Engineer: What surface of the target does this antibody Fv cover?

Analyst: A patch of short strands and connecting loops, mixing acidic side chains, exposed backbone and a few hydrophobic residues. The target comes from the dihydrolipoamide acyltransferase component of a bacterial branched-chain alpha-keto acid dehydrogenase complex. Every structure here is a computed model, and every binding outcome is a prediction drawn from those models rather than a measurement.

Engineer: The target sequence is: MAEISFPLPDLGEGLIDATVLEWIVAVGDQVERNQPLVEVETTKSSLELPSPQAGKVLRIHGEPGDTINVGEELIVFEVADDTAGIVGTVPQEAAPKRRVRLSANLDED

The starting binder is: VH: EVQLVESGGGLVQPGRSLRLSCAASGFDFKHKAMHWVRQAPGKGLEWVSGIDGNGSRTDYADSVKGRFTISRDNAKNSLYLQMNSLRAEDTALYYCAKIYFGYSPDGERYMYWGQGTLVTVSS VL: DIQMTQSPSSLSASVGDRVTITCRASQSIGSNLNWFQHKPGKAPKLLIYGGTNLQSGVPSRFSGSGSGTDFTLTISSLQPEDFATYYCQQWKSILRRTFGQGTKLEIK

In silico complex, binder last:
Amino acid sequence: MAEISFPLPDLGEGLIDATVLEWIVAVGDQVERNQPLVEVETTKSSLELPSPQAGKVLRIHGEPGDTINVGEELIVFEVADDTAGIVGTVPQEAAPKRRVRLSANLDED
Amino acid sequence: EVQLVESGGGLVQPGRSLRLSCAASGFDFKHKAMHWVRQAPGKGLEWVSGIDGNGSRTDYADSVKGRFTISRDNAKNSLYLQMNSLRAEDTALYYCAKIYFGYSPDGERYMYWGQGTLVTVSS
Amino acid sequence: DIQMTQSPSSLSASVGDRVTITCRASQSIGSNLNWFQHKPGKAPKLLIYGGTNLQSGVPSRFSGSGSGTDFTLTISSLQPEDFATYYCQQWKSILRRTFGQGTKLEIK
């Protein structure tokens, strides 16, 4: 088993932080790629952050009402060892920026 | 090494006002929602009020809404509770509280509070 | 508003007994629930976070279960030091951190 950290992603438009409004998942939950994790609020809008991958939620950072900076650890997953190669890469902070809701336009639910 | 130090409690008559303060250290205060929690003699814990990290949202228990105002000064790492129109039922030990509920290597999964400040509302 | 109702409000039990305390939320809170132990003259102590997770340093006789609206704290074999008042507390609300009214556990 390996751990993958998912930081608060780049929210675009010069936004540097967000306020946690509501956690949709909890410690111990098994989540899927694109599953909604948390609703956050910026100075511009509220948005739902989707999971970047499947895994079991190990840790959650930030209670409702807390602010979290972009790049700070938001949630940590436990993943199977066959995804451990992915753990060896830094979370996708430098990945292509997608300002469109990280919520799944590819979700069929 | 989280410290929360409450002050400003005392004995006051009904209808009067008090302002409680809480000095915070040992954590990133400006990013954390903060709360006031009280316990009246012989009673359970009661959440009183909360404020988000940047101070833009506040909320209050129904029993104090309209009479109490929570505020913060992030430059001074300080939390405040302005208590107006005090009633005998507001008599309690008041705690400044930080609730940590995440799973962290530092073991900071506690509700943190200090010794409290006693407010006694009596004629 | 999310309201938290604990049951029972008090109970007496003997050392070695299995004790169960329940907490009901007025709407779903997922697993956003903590259990606290509070002894006179001391700060409240976190026992269970996230509905089911045992806090470090808490004896394994304590366990939490449930999700959504119905939650249970269980003490599998009651010890004399477990005399205390127990609270559930929700943290799903943006700012409200509503406690249940508490359950006073008396030994014997």

How do we tell the residues apart?

Analyst: H: marks the heavy chain, L: the light chain, and target residues have no prefix. Numbering runs sequentially along each chain, without an antibody numbering scheme. Each mutant is compared with the parent, meaning the best design so far.

Engineer: What does L:p.Asn32Leu do in CDR-L1?

Analyst: It makes no real difference in silico, so the parent stays. L:Asn32 only grazes Trp23, whereas leucine packs against it, a natural pairing of hydrophobic side chains. The binder also shifts, and H:Lys98 gains a salt bridge with Asp66, yet these additions bring no net predicted benefit.

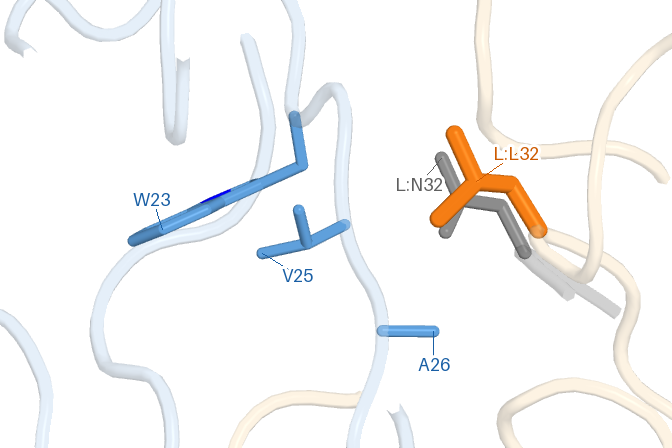
L:p.Asn32Leu is shown near Trp23, Val25 and Ala26, with the old side chain gray, the new one orange and target residues blue. These views use one predicted model apiece and draw its polar contacts as dashes; the discussion ignores those that don't recur across predictions.

Engineer: How about H:p.Asn54Arg in CDR-H2 with H:p.Phe101Tyr in CDR-H3?

Analyst: This mutant outperforms the parent by a wide margin in silico, and both mutations carry forward. H:Asn54 hardly reaches Thr19 and Thr67, but the longer, positive arginine forms a salt bridge with Asp17 and a hydrogen bond to Thr19. H:Phe101 rests on Gly62 and Glu63. Tyrosine, which adds a hydroxyl to the ring, packs on Glu63 and Pro64, hydrogen-bonds to Trp23 and makes a backbone hydrogen bond with Glu63. Either change could account for the gain.

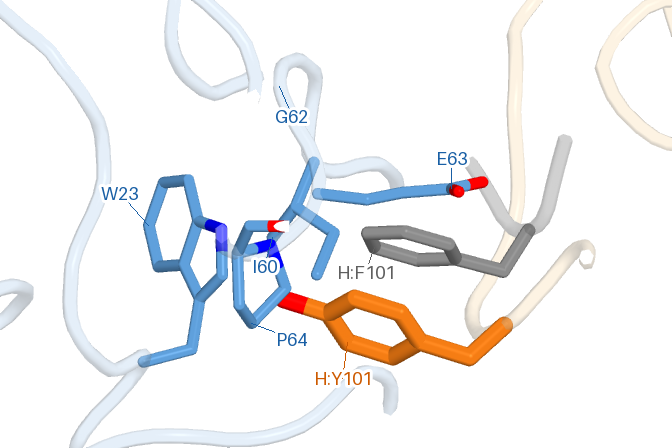
H:p.Phe101Tyr is shown with Trp23, Gly62, Glu63 and Pro64.

Engineer: And L:p.Tyr49Met, in the framework?

Analyst: That is expected to hurt badly, and we keep the tyrosine. Neither residue holds a steady target contact in this comparison, so the contacts don't explain it. The ring may support neighboring loops in a way that flexible methionine cannot.

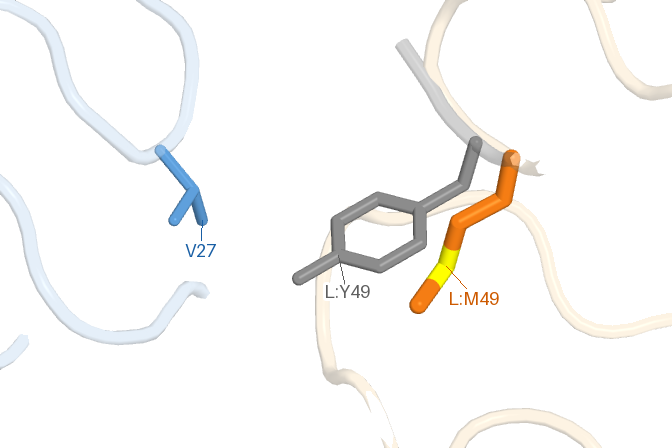
L:p.Tyr49Met is shown with Val27.

Engineer: What comes of H:p.His31Lys in CDR-H1 plus H:p.Gly102Phe in CDR-H3?

Analyst: The pair is expected to help, and this mutant becomes the parent. H:Lys31 keeps the histidine's packing and backbone-to-backbone hydrogen bond with Thr67. It also hydrogen-bonds to Asn69, a contact seen in the starting design but missing from the parent. H:Phe102 lays a ring against His61 and Gly62, where glycine has no lasting contact. Elsewhere, L:Arg97 regains its starting salt bridge with Glu63. The credit can't be divided between the mutations.

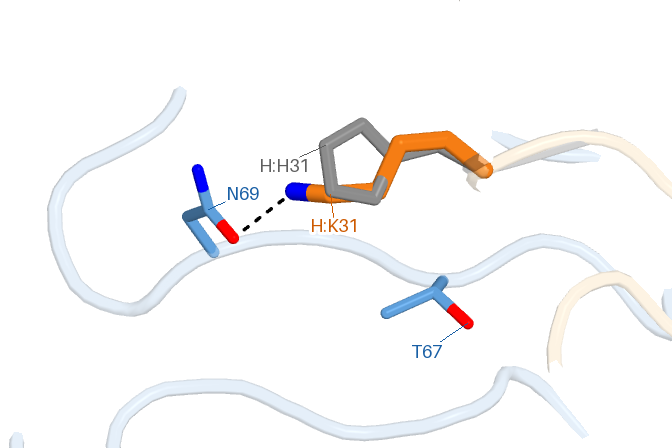
H:p.His31Lys is shown with Thr67 and Asn69.

Engineer: What about H:p.Gly53Thr in CDR-H2?

Analyst: It underperforms in silico, so glycine stays. H:Gly53 makes a backbone-to-backbone hydrogen bond with Gly65. Threonine packs on Asp66 and Thr67 and hydrogen-bonds to Thr67, but gives up the Gly65 bond. Its branched side chain probably keeps the two backbones from meeting properly.

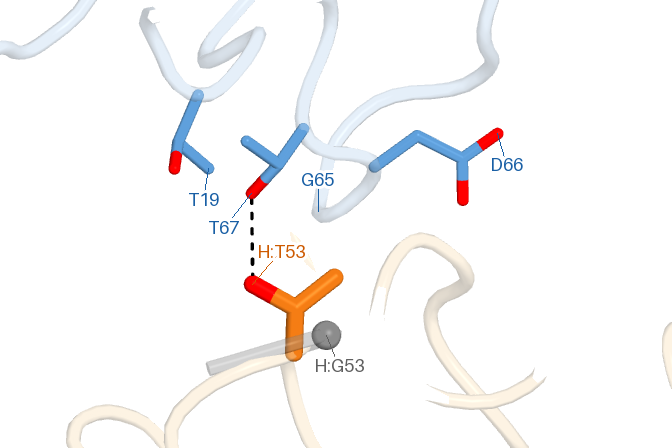
H:p.Gly53Thr is shown with Gly65, Asp66 and Thr67.

Engineer: How does L:p.Arg97Gly fare in CDR-L3?

Analyst: The mutation is expected to hurt and is dropped. L:Arg97 forms a salt bridge with Glu63 and a hydrogen bond to the Pro64 backbone, and glycine replaces neither. As the binder repositions, H:Arg54 loses its bond to Thr19 and L:Trp91 leaves Pro64. New packing, by H:Arg57 on Leu21 and L:Ile94 on Pro64 and Gly65, apparently can't make up for the lost polar anchor.

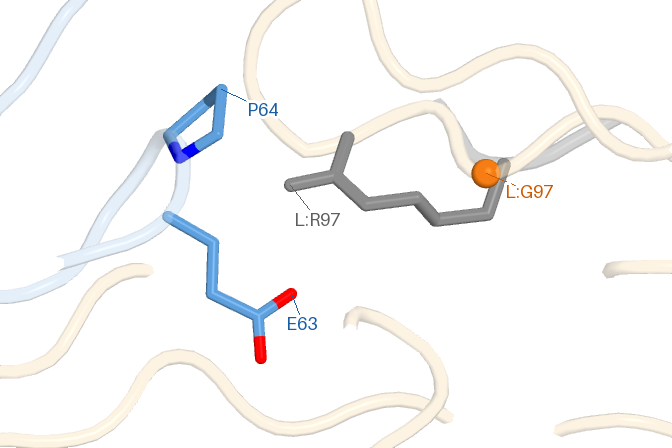
L:p.Arg97Gly is shown with Glu63 and Pro64.

Engineer: Suppose we combine H:p.Asp52Gly in CDR-H2 with H:p.Phe102Leu.

Analyst: That mutant underperforms severely in silico, leaving the parent in place. H:Asp52 packs against Gly65, which glycine scarcely touches, and H:Leu102 sits on Glu63 instead of His61 and Gly62. In the shifted complex, H:Lys32 pairs with Asp66, H:Arg54 makes a backbone hydrogen bond with Thr67, and H:Arg57 meets Leu21. But H:Lys31 loses Asn69, H:Arg54 loses Thr19, and H:Lys98 loses a salt bridge with Glu63. Shrinking either side chain might unsettle the fit.

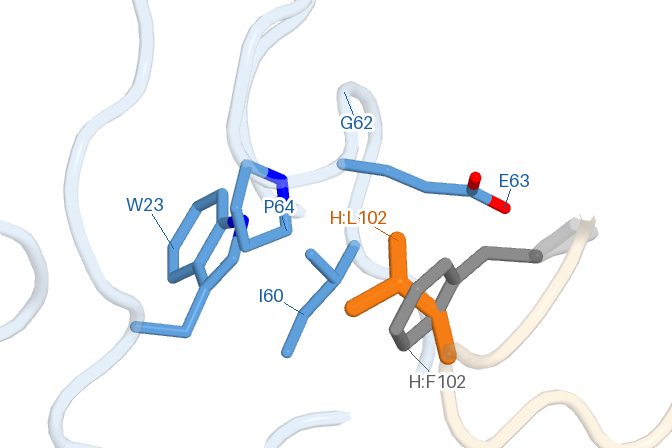
H:p.Phe102Leu is shown with Gly62, Glu63 and Pro64, the old binder overlaid on the new pose.

Engineer: And H:p.Arg54Tyr with L:p.Ser31Asn in CDR-L1?

Analyst: Together they are expected to hurt, so neither is kept. H:Tyr54 hydrogen-bonds to Asp17 and packs on Asp17 and Thr67, but lacks the arginine's salt bridge and its bond to Thr19. L:Asn31 packs on Ala26, which serine only brushes. Losing the positive charge opposite Asp17 is the likelier cause, though the mutations aren't separated.

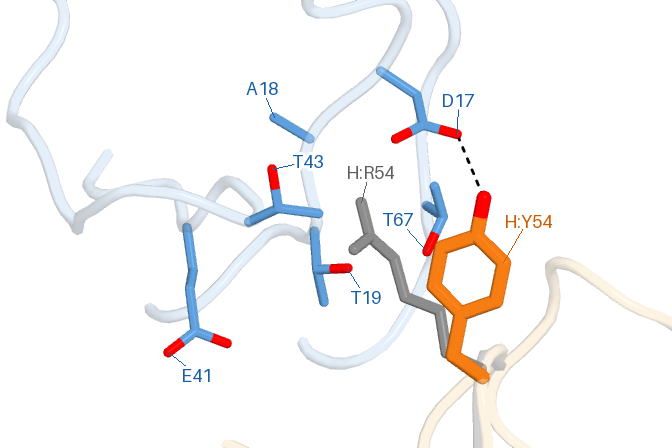
H:p.Arg54Tyr is shown with Asp17, Thr19 and Thr67.

Engineer: What happens with H:p.Lys31Tyr?

Analyst: It is expected to hurt a great deal, and lysine remains. Tyrosine preserves the packing and backbone bond with Thr67 but misses Asn69. H:Arg54 also lets go of Thr19, while L:Asn53 gains a hydrogen bond to the Val27 backbone. Holding Thr67 seems insufficient, and the large, rigid ring may disturb the polar contacts around it.

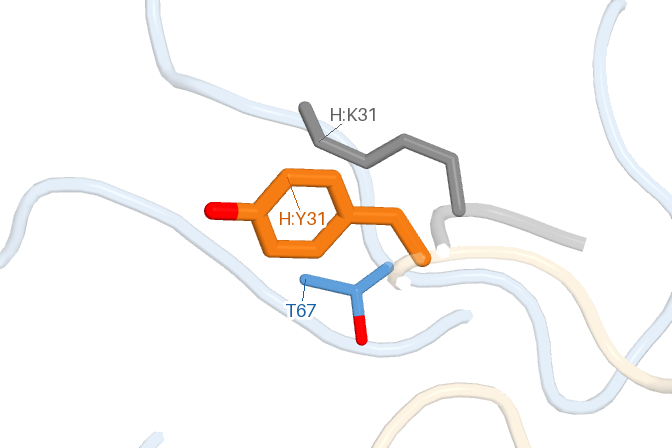
H:p.Lys31Tyr is shown with Thr67, the old binder overlaid on the new pose.

Engineer: Take H:p.Lys32Asn in CDR-H1 with H:p.Lys98Asn at the base of CDR-H3.

Analyst: The mutant underperforms sharply in silico and is set aside. Either residue at H:32 makes only glancing contact with Asp66. H:Lys98, however, forms salt bridges with Glu63 and Asp66, and the shorter, neutral asparagine holds neither. The binder moves, and H:Lys31 loses Asn69. I suspect H:Lys98 matters more, but both mutations remove positive charge near an acidic patch.

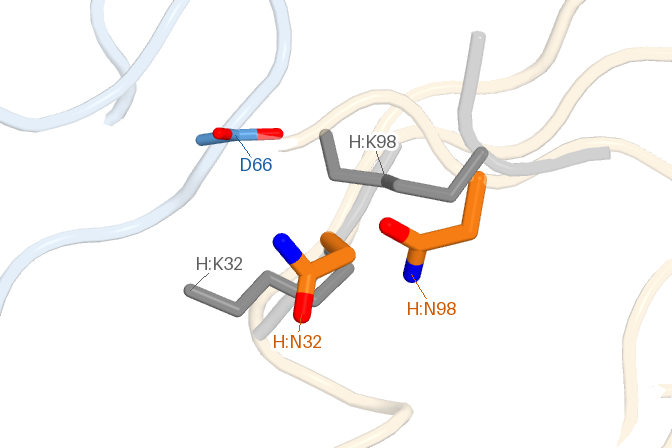
H:p.Lys98Asn and H:p.Lys32Asn are shown with Asp66, the old binder overlaid on the new pose.

Engineer: What of H:p.Gly53Ser and H:p.Arg57Lys, both in CDR-H2?

Analyst: They come out about level in silico, so the parent stands. Unlike threonine, serine retains the backbone-to-backbone bond with Gly65, and it adds hydrogen bonds to the Gly65 backbone and to Thr67. H:Lys57 preserves the arginine's salt bridge with Glu41. This suggests that H:53 tolerates a small, unbranched side chain and that either positive residue serves at H:57.

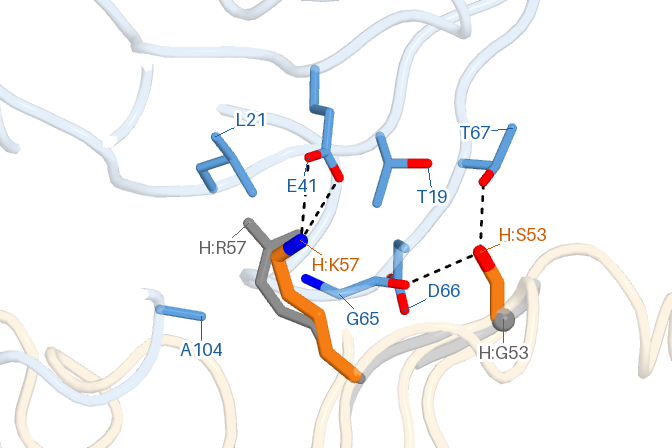
H:p.Gly53Ser and H:p.Arg57Lys are shown with Glu41, Gly65 and Thr67, the old binder overlaid on the new pose.

Engineer: How does H:p.Lys31Leu do alongside H:p.Gly53Trp?

Analyst: This combination is expected to hurt greatly and isn't adopted. The mutant has no reliably modeled placement on the target, so its contacts can't be read. In the parent, these positions hold Thr67, Asn69 and Gly65. Leucine has no polar tip to offer Asn69, and tryptophan is probably too bulky where the backbones meet.

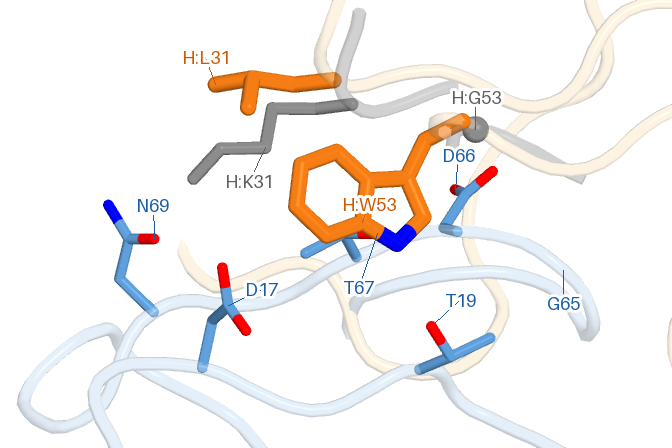
H:p.Lys31Leu and H:p.Gly53Trp are shown with Gly65, Thr67 and Asn69, the mutant overlaid on the parent's pose.

Engineer: And L:p.Ile94Leu in CDR-L3?

Analyst: It is expected to be neutral, and isoleucine stays. Both residues pack on Leu21, with leucine also reaching Pro64. Either shape appears to satisfy this hydrophobic spot.

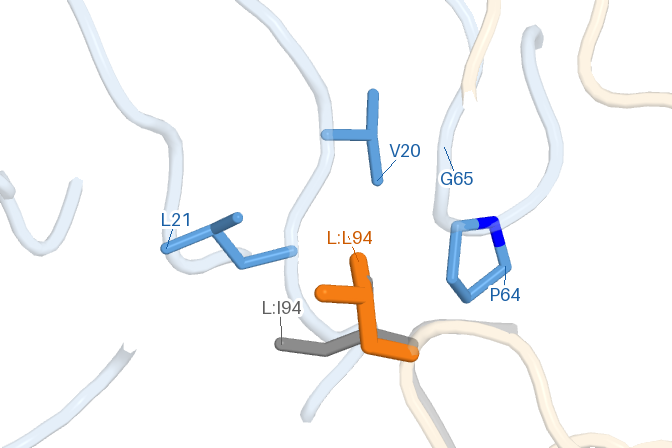
L:p.Ile94Leu is shown with Leu21 and Pro64.

Engineer: What about H:p.Ala33Val in CDR-H1 with L:p.Asn32Val?

Analyst: In silico, this mutant underperforms by a long way, so the parent is retained. H:Val33 keeps alanine's packing on Glu63 and Gly65 and its backbone hydrogen bond with Asp66. L:Asn32 now hydrogen-bonds to the Trp23 backbone in the parent, and valine loses that contact. H:Lys31 also loses Asn69. Since leucine at L:32 is neutral in the starting design, polarity alone may not be the issue. Valine's shorter reach there, or crowding at H:33, could be responsible.

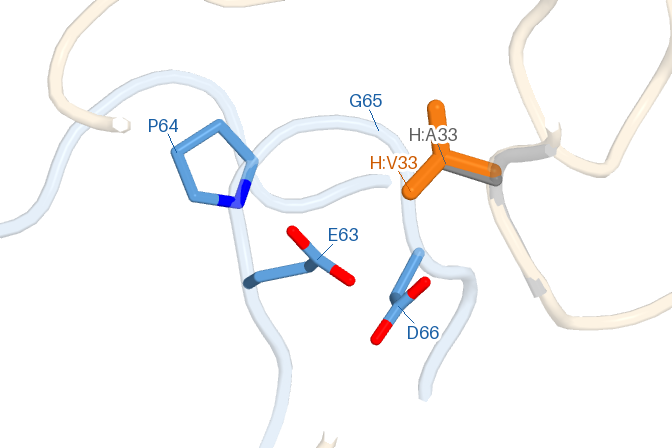
H:p.Ala33Val is shown with Glu63, Gly65 and Asp66, the old binder overlaid on the new pose.

Engineer: What does L:p.Gly30Arg do in CDR-L1?

Analyst: It outperforms the parent in silico and is carried forward. Glycine has no steady hold on the target, while arginine forms a salt bridge with Glu22 and packs on Ile24. The binder shifts, and L:Asn53 gains a hydrogen bond to the Val27 backbone. Arginine plausibly fits because its charged tip and long hydrocarbon stem suit an acid beside a hydrophobic residue.

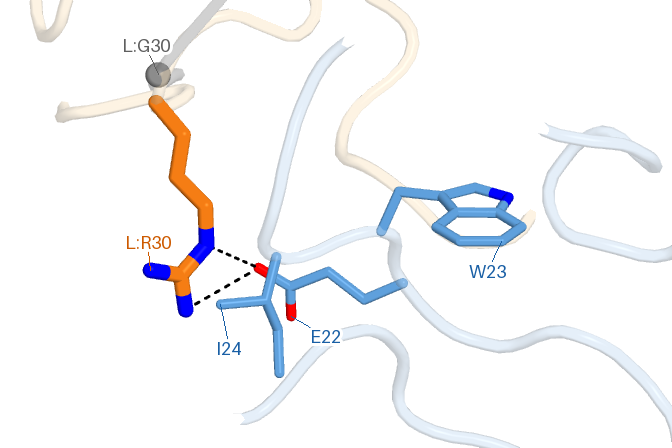
L:p.Gly30Arg is shown with Glu22, Trp23 and Ile24.

Engineer: Which design is best overall?

Analyst: That one, combining H:p.His31Lys, H:p.Asn54Arg, H:p.Phe101Tyr, H:p.Gly102Phe and L:p.Gly30Arg. It far outperforms the starting binder in silico, and its interface is modeled with confidence.

Its sequence is: VH: EVQLVESGGGLVQPGRSLRLSCAASGFDFKKKAMHWVRQAPGKGLEWVSGIDGRGSRTDYADSVKGRFTISRDNAKNSLYLQMNSLRAEDTALYYCAKIYYFYSPDGERYMYWGQGTLVTVSS VL: DIQMTQSPSSLSASVGDRVTITCRASQSIRSNLNWFQHKPGKAPKLLIYGGTNLQSGVPSRFSGSGSGTDFTLTISSLQPEDFATYYCQQWKSILRRTFGQGTKLEIK

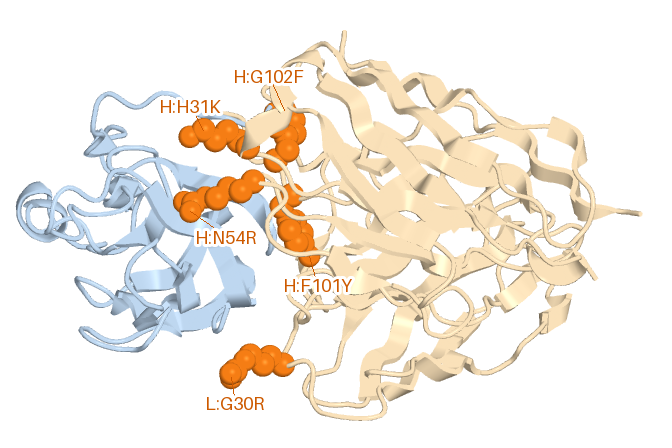
The whole final complex is shown with the target pale blue, the binder pale orange and side chains that differ from the start as orange spheres.

Engineer: So what does this target want from a binder?

Analyst: Above all, the predictions favor long, positive side chains facing its acids: H:Arg54 at Asp17, arginine or lysine at H:57 for Glu41, H:Lys98 at Glu63 and Asp66, L:Arg97 at Glu63, and L:Arg30 and L:Lys92 at Glu22.

They also favor a close backbone fit along Gly65 to Thr67, with small residues at H:33 and H:53, H:Asp52 against Gly65, and H:Lys31 holding Thr67 while reaching Asn69. L:Asn32 and L:Asn53 supply hydrogen bonds to the backbone at Trp23 and Val27.

Packing comes from isoleucine or leucine at L:94 on Leu21, and from aromatic rings: L:Trp91 on Trp23, H:Tyr100 on Glu63, H:Tyr103 on His61 and L:Tyr49, which in the final model rests on Val27. H:Tyr101 and H:Phe102 arrive in favorable pairs but lack steady contacts in that model, so their roles are less certain.

The predictions argue against stripping positive charge from the acidic patches, putting branched or bulky residues at H:53, and replacing H:Lys31 with tyrosine or L:Tyr49 with methionine. Extra packing is not expected to pay when it costs a salt bridge or a backbone hydrogen bond.